# Antibody replacements against a Desulfoluna DUF4926 protein

The target, a DUF4926 domain-containing protein from Desulfoluna (possibly one domain of it): MGCIERYFKLRRGDIVFVKYTFEALDNLLVVTTVNRDRDIIVLRIAPGCEDEVERVLESFEGTVCLEEIEAPDFHESR

The starting antibody Fv: VH: EVQLLESGGGLVQPGGSLRLSCAASGFTFSKYAMSWVRQAPGKGLEWVSAIRRRLGRTYYADSVKGRFTISRDNSKNTLYLQMNSLRAEDTAVYYCARGGRFNIAQIKLWGRGTLVTVSS VL: QSVLTQPPSVSAAPGQKVTISCSGSSSNIRDNFLSWYQQLPGTAPKLLIYDDDERSSGIPDRFSGSKSGTSATLGITGLQTGDEADYYCGTLDTSSKRAVFGGGTKLTVL

Folding the sequences together gives this model.
């Protein structure tokens, strides 16, 4: 209810770092691993926090490669 | 139909200016990073500039930094490239390119290009 | 001057297999998602392969991508004369925070 969801593919070894980075930023969002085999996470973002979350995502340049994807469903992929 | 359509190319003298536009249709423009990629006649692809979707952070190749300015207007689904202090080596076909939603380097859709010729 | 290195040309007969290499570094090919693009004569590039090995929509399975360490490979089997094109690899370079392309490989189908 009211959460904004953004989905990312990233390297498996970077999931923990990304998760801890966002968890240190109290009340902006919840990070959940969607599919560890496909290295996908979802960010569940509080309304009004979109710009701050965007700034944090941009701060991963040079450290973590992120690919934002559409919300996966069982009809999306091959 | 998903499409990117460039305009604004042409012949210009060295030191001159041009503004390129790219009209996007058939997809939610505001969700994607956008880029300009150029190709000099007979040469390979050279990335020029990119702009992120939400906060508008911009990136430039060293060869154009300080002379070119990328911008976007999400309400008009349009990407721009202002090119100042043009040089002969800027002669190329300029492609509008849709990146990923976040990754600026993954180009998923290409326009057909617009030719810029910088010549005396 | 390409950050990513590709052979300038490759050739093979119709029906044969060819591979196109792309060599880079840890800050680009190893650590980032890599794409391959096809540029048919007189046309804009189009996406063939993204995320190292995923085919773009409508691309036949005779096109494949792979990556190991700082090198990537585009494979094309069952070559057709319509595959004659320039092929580019591309990725992010995290050290410079820029998109980079290979110099391109011209495929000739004999």

The site combines an acidic helix (D51 to E58), a loop carrying E61, a strand (C65 to E68) and a largely basic stretch (R6 to R11). Initially, the heavy chain (HC) faces mainly the helix and acidic residues, while the light chain (LC) lies against K9 to R11 and C65. Antibody residues are marked HC or LC and numbered sequentially along each chain; unmarked residues are the target's.

All structures are models, and all binding effects are predicted by scoring them rather than measured.

## Variant 1

HC N103R with LC N32S leaves predicted affinity about unchanged. The longer HC R103 leaves E67 to reach E61 and the V64 backbone, while LC S32 loses C65. The antibody shifts, gaining salt bridges to E54 and E68 but losing bonds to E61, an apparently even trade. The starting design remains the current lead.

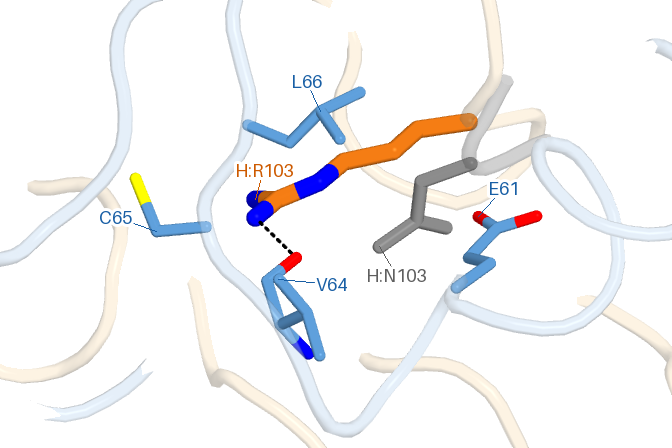
HC N103R near E61 and V64, with the earlier binder overlaid on the new pose; old side chains are gray, new ones orange and target residues blue. Throughout, dashed lines are the polar contacts of just the one model drawn; the text follows the consensus of the predictions, so the two can differ.

## Variant 2

HC R53F, R101Q and F102Y with LC N32S score level with the current lead, which stays. HC Y102 adds hydrogen bonds to R6 and E54, but removing the two arginines costs salt bridges to E68 and E70. These effects may cancel.

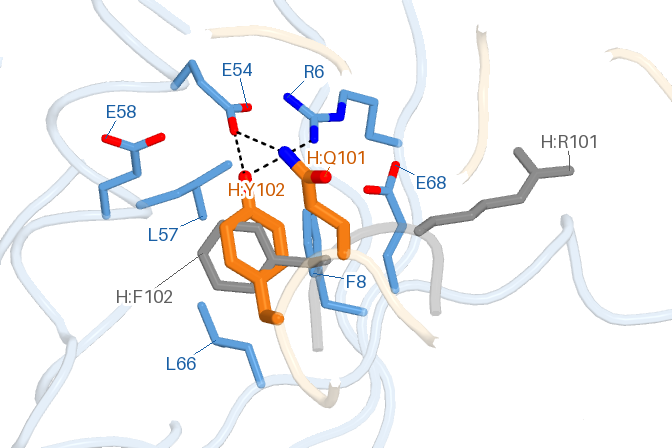
HC F102Y and R101Q with R6, F8, E54, L57 and E68.

## Variant 3

HC F102Y with LC D31R is expected to enhance affinity. In CDR-H3, the tyrosine ring lies against F8, L57 and L66 while its hydroxyl bonds to R6 and E54, suiting a greasy patch with a polar rim. LC R31 gives up the aspartate's salt bridge to R11 but bonds to the T63 backbone. Either replacement could contribute, and both enter the current lead.

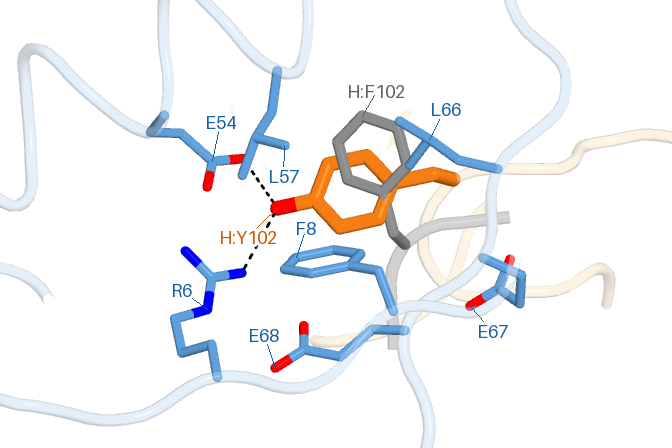
HC F102Y among R6, F8, E54, L57 and L66.

## Variant 4

HC R57Y with HC Y102N is inferior by the score. HC Y57 rests on E58 and cannot replace the salt bridge to E61. The small HC N102 touches F8 and finds backbone partners, but no longer covers L57 or reaches R6 and E54. Both losses plausibly matter.

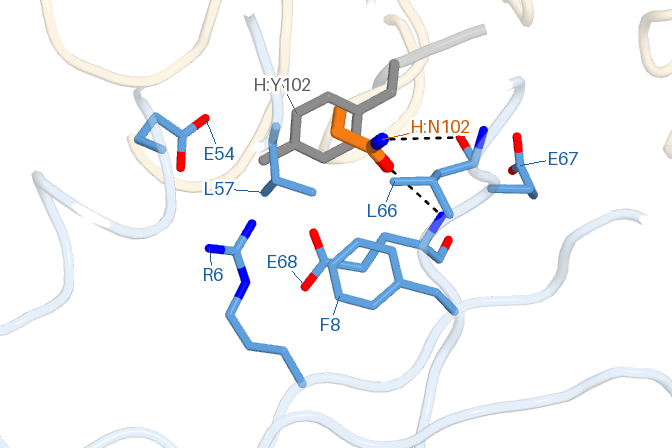
HC Y102N beside F8, L57, L66 and E68.

## Variant 5

Combining HC L55I with HC Y102F gives a predicted loss. HC I55 moves from E58 to E54. HC F102 still covers the hydrophobic patch but cannot hydrogen-bond to R6 and E54. This suggests the hydroxyl is useful, although the isoleucine may share the blame.

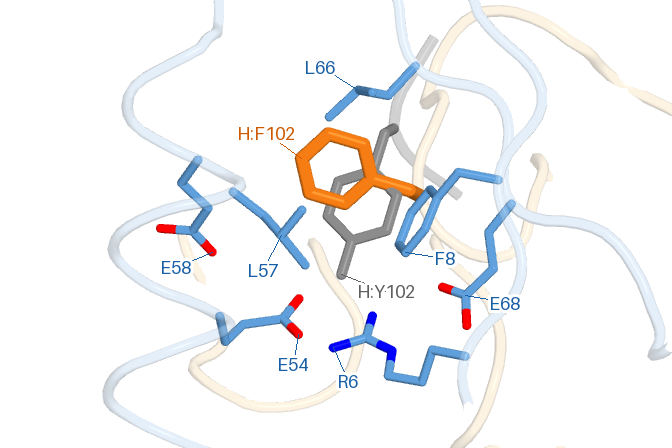
HC Y102F with R6, F8, E54, L57 and L66.

## Variant 6

HC Y59R with LC R31Y, N32E and F33Y is expected to be a much weaker binder. No reliable pose emerges, so the new contacts are unknown. The replacements disturb both the HC Y59 hydrogen bond to E61 and the CDR-L1 stretch facing K9 to R11, T63 and C65.

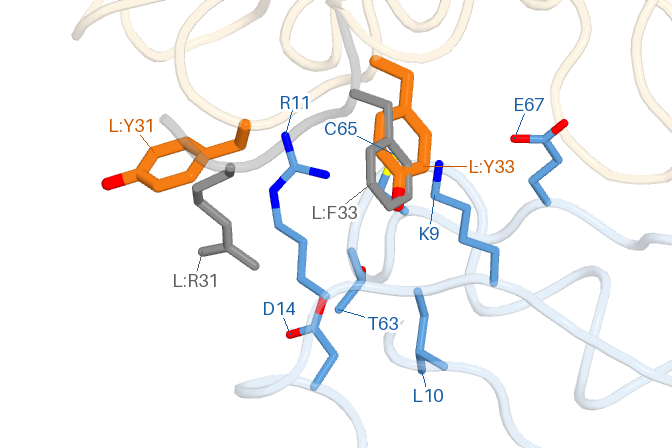
LC F33Y and R31Y near K9, L10, R11 and T63.

## Variant 7

LC N32D with LC F33L is expected to reduce affinity. The phenylalanine spans K9, L10, R11 and C65, whereas leucine reaches only C65, and LC D32 leaves C65 altogether. The pose shifts and heavy-chain bonds to E61 disappear, suggesting that a broad ring at LC 33 helps seat the whole antibody.

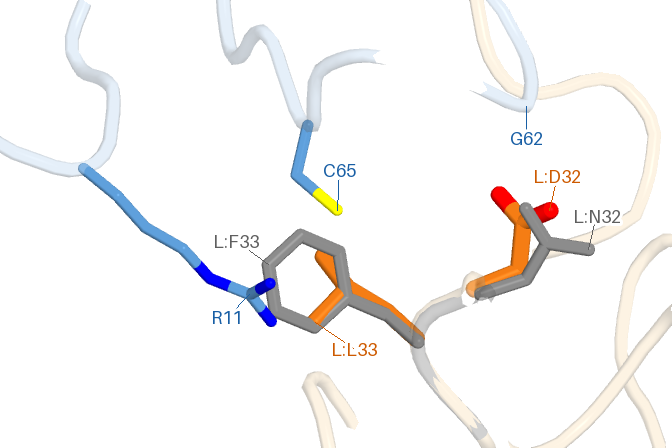
LC F33L and N32D near R11, G62 and C65, with the earlier binder overlaid on the new pose.

## Variant 8

HC R54Q with HC Y102S brings a large predicted loss, and the model finds no dependable pose. Glutamine lacks the charge that paired HC R54 with D51, and serine is probably too short to span the tyrosine's patch. Their effects cannot be separated.

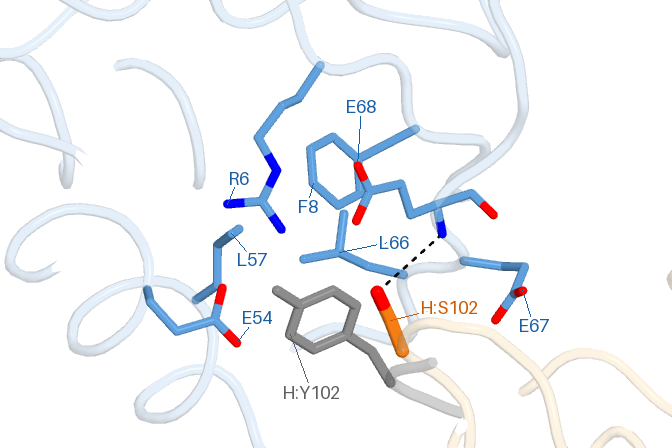
HC Y102S with R6, F8, E54, L57 and L66.

## Variant 9

The variant with HC R53D and LC R30Y is inferior by the score. HC D53 turns a salt bridge with E54 into a meeting of negative charges, a likely penalty on this acidic helix. LC Y30 only grazes R11, losing a backbone hydrogen bond, and CDR-H3 loses bonds to E67 and E70.

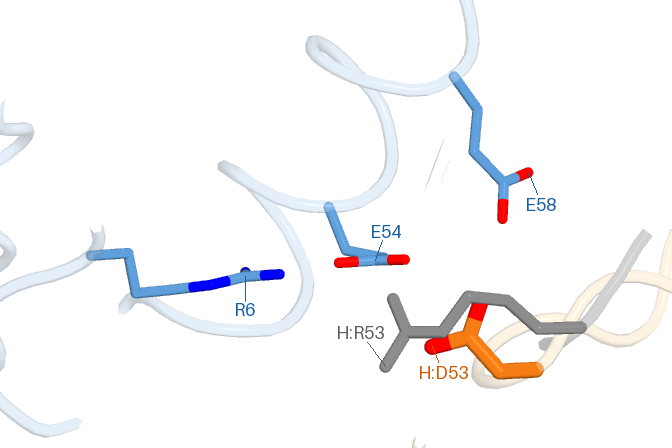
HC R53D near R6, E54 and E58.

## Variant 10

HC L55I and R101K with LC F33Y and E54D are expected to reduce affinity sharply. The original residues contact E58, the E67 to E70 stretch and the surface around K9. Each replacement is chemically mild, and without a trustworthy pose the contacts cannot explain the drop.

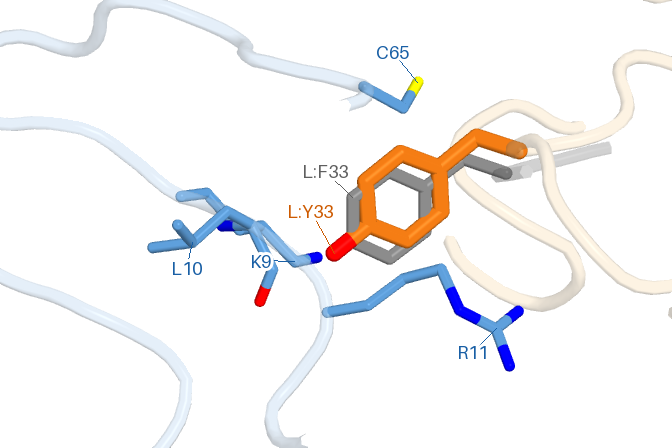
LC F33Y beside K9, L10, R11 and C65.

## Variant 11

LC F33W with LC T94N yields a predicted gain. The larger ring retains K9, L10 and C65 and trades R11 for L66, while LC R31 gains a salt bridge to D14. LC N94 only brushes G62, making tryptophan the likelier contributor, though it is not tested alone. This becomes the current lead.

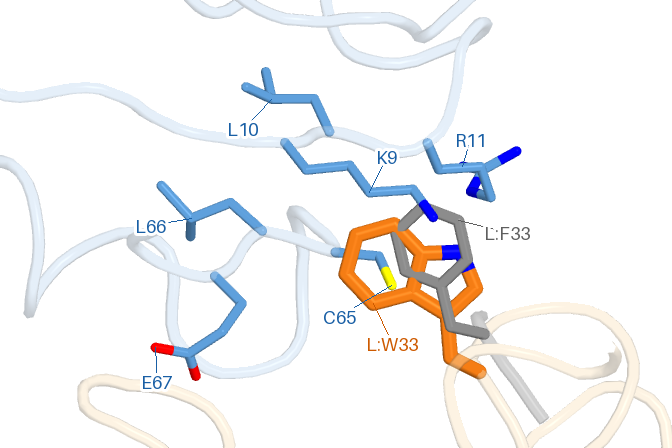
LC F33W against K9, L10, C65 and L66.

## Variant 12

HC Y32L, R57W and R98K with LC N32L make what is expected to be a weaker binder. HC 32 and 98 have no stable target contact before or after. LC L32 settles against C65, but HC W57 forfeits the salt bridge to E61 and the pose shifts. As in variant 4, an aromatic seems a poor substitute for that charge.

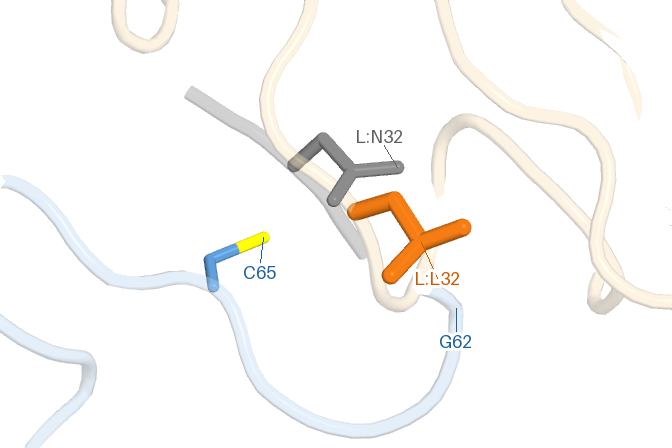
LC N32L near G62 and C65.

## Variant 13

HC Y59T, G100Y, R101Y and Y102K are far inferior by the score. HC T59 loses E61, and HC Y100 adds little. HC Y101 and K102 move toward the helix and E61, abandoning contacts with R6, F8, E67 and E68. Their new bonds apparently cannot repay losing the strands.

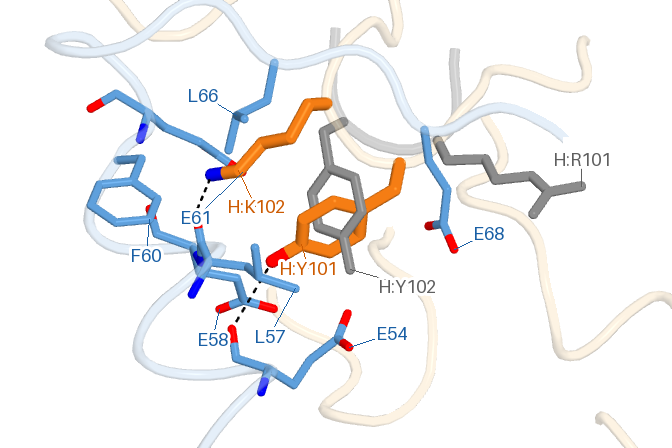
HC Y102K and R101Y with E54, L57, E58 and E61.

## Variant 14

HC R101K with LC R31S produces a large predicted loss. Lysine keeps the salt bridge to E68 but not E70, and CDR-H3 loses its backbone bonds with E67. The short LC S31 bonds to R11 but reaches neither D14 nor T63. Both chains thus lose anchors, which may explain the size of the drop.

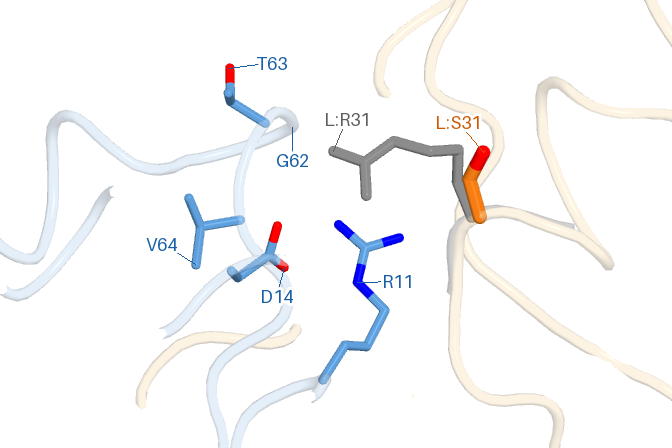
LC R31S near R11, D14 and T63.

## Variant 15

HC R57K and R101H with LC W33Y and D51F are superior by the score. HC K57 preserves the E61 salt bridge, and HC H101 hydrogen-bonds to E67 and E68. LC Y33 keeps its packing on K9, L10 and C65 and adds bonds to the L10 and R11 backbone, so tyrosine can fit here despite variants 6 and 10. LC F51 exchanges a salt bridge with K9 for broader packing on K9, E67 and I69. The credit cannot be divided, and all four enter the current lead.

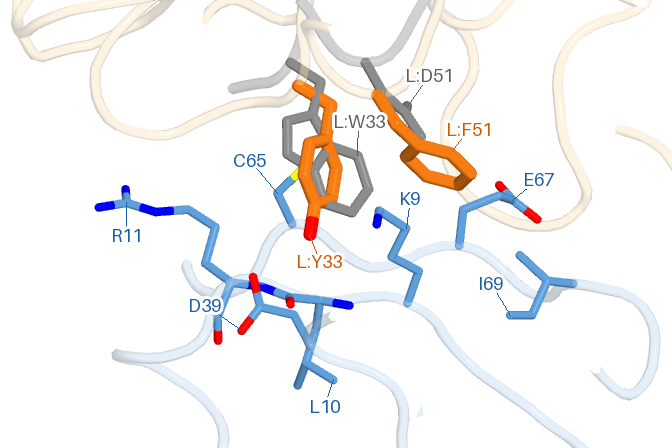
LC W33Y and D51F with K9, L10, R11, E67 and I69.

## Variant 16

HC R52M with HC L55F is expected to be a far weaker binder. Both lie more closely on the target than before, methionine on E58 and E61 and phenylalanine along the helix. However, HC K57 loses E61 and HC Y102 loses its backbone bond with E67. Nonpolar contact on this charged surface appears to be poor compensation.

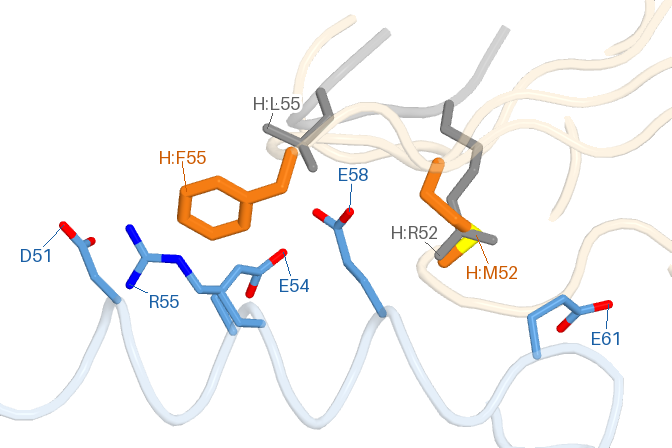
HC L55F and R52M along D51, E54, R55, E58 and E61.

## Variant 17

HC R54K with HC H101K makes no clear predicted difference, and the current lead stays. HC K54 loosens against E54, while HC K101 keeps the E67 backbone bond and forms a salt bridge with E68. Lysine seems tolerable here, which points toward LC R31S in variant 14, although the backgrounds differ.

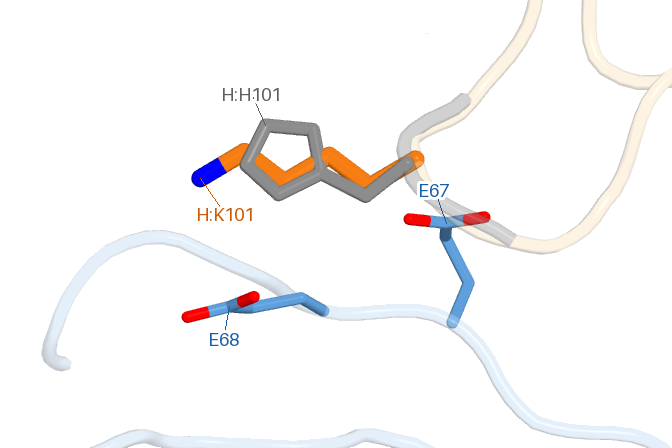
HC H101K beside E67 and E68.

## Variant 18

HC R52M with HC R54K is expected to reduce affinity greatly. HC M52 lies on E58 and E61 and HC K54 pairs with D51, but the HC K57 salt bridge and backbone bonds with E67 are lost again. Since HC R54K appears tolerated in variant 17, HC R52M, shared with variant 16, is the likelier cause. The arginine's light contacts do not explain this, though its charge may help position CDR-H2.

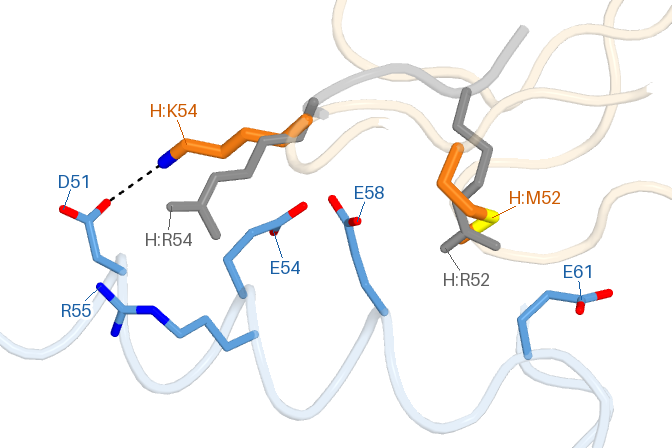
HC R54K and R52M near D51, E54, E58 and E61.

## The best design and what the target wants

Variant 15 is the best overall, carrying HC R57K, R101H and F102Y and LC D31R, F33Y, D51F and T94N. It is far superior to the start by the score, with a moderately confident modelled interface.

Its sequence: VH: EVQLLESGGGLVQPGGSLRLSCAASGFTFSKYAMSWVRQAPGKGLEWVSAIRRRLGKTYYADSVKGRFTISRDNSKNTLYLQMNSLRAEDTAVYYCARGGHYNIAQIKLWGRGTLVTVSS VL: QSVLTQPPSVSAAPGQKVTISCSGSSSNIRRNYLSWYQQLPGTAPKLLIYFDDERSSGIPDRFSGSKSGTSATLGITGLQTGDEADYYCGTLDNSSKRAVFGGGTKLTVL

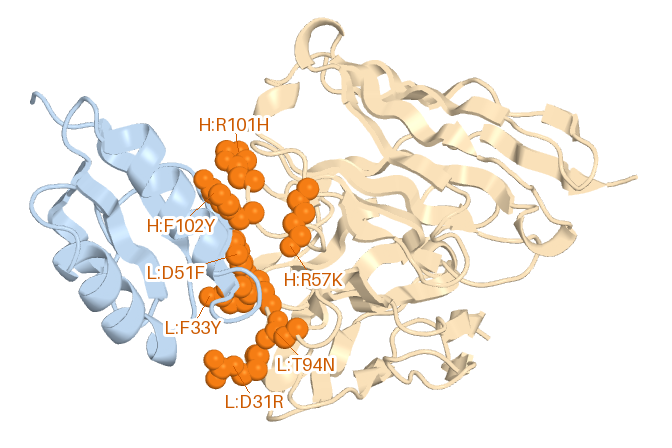
The final complex, with the target pale blue, the binder pale orange and side chains that differ from the start as orange spheres.

The predictions favor aromatic rings that combine packing with hydrogen bonds. Tyrosine at HC 102 covers F8, L57 and L66 while reaching R6 and E54. Tyrosine or tryptophan at LC 33 covers K9, L10 and C65, and phenylalanine at LC 51 can extend that surface to I69.

Toward the acidic helix and E61, they favor a positive CDR-H2, with arginine at HC 52 and 53 and arginine or lysine at HC 54 and 57, alongside the HC Y59 hydrogen bond. HC 101 suits histidine, arginine or lysine facing E68, provided CDR-H3 keeps its backbone bonds with E67. LC 31 suits a long arginine reaching T63.

The predictions argue against small residues at HC 102 or LC 31, leucine at LC 33, an acid at HC 53, aromatics at HC 57 and methionine at HC 52. Because every variant combines replacements, these preferences remain inferences.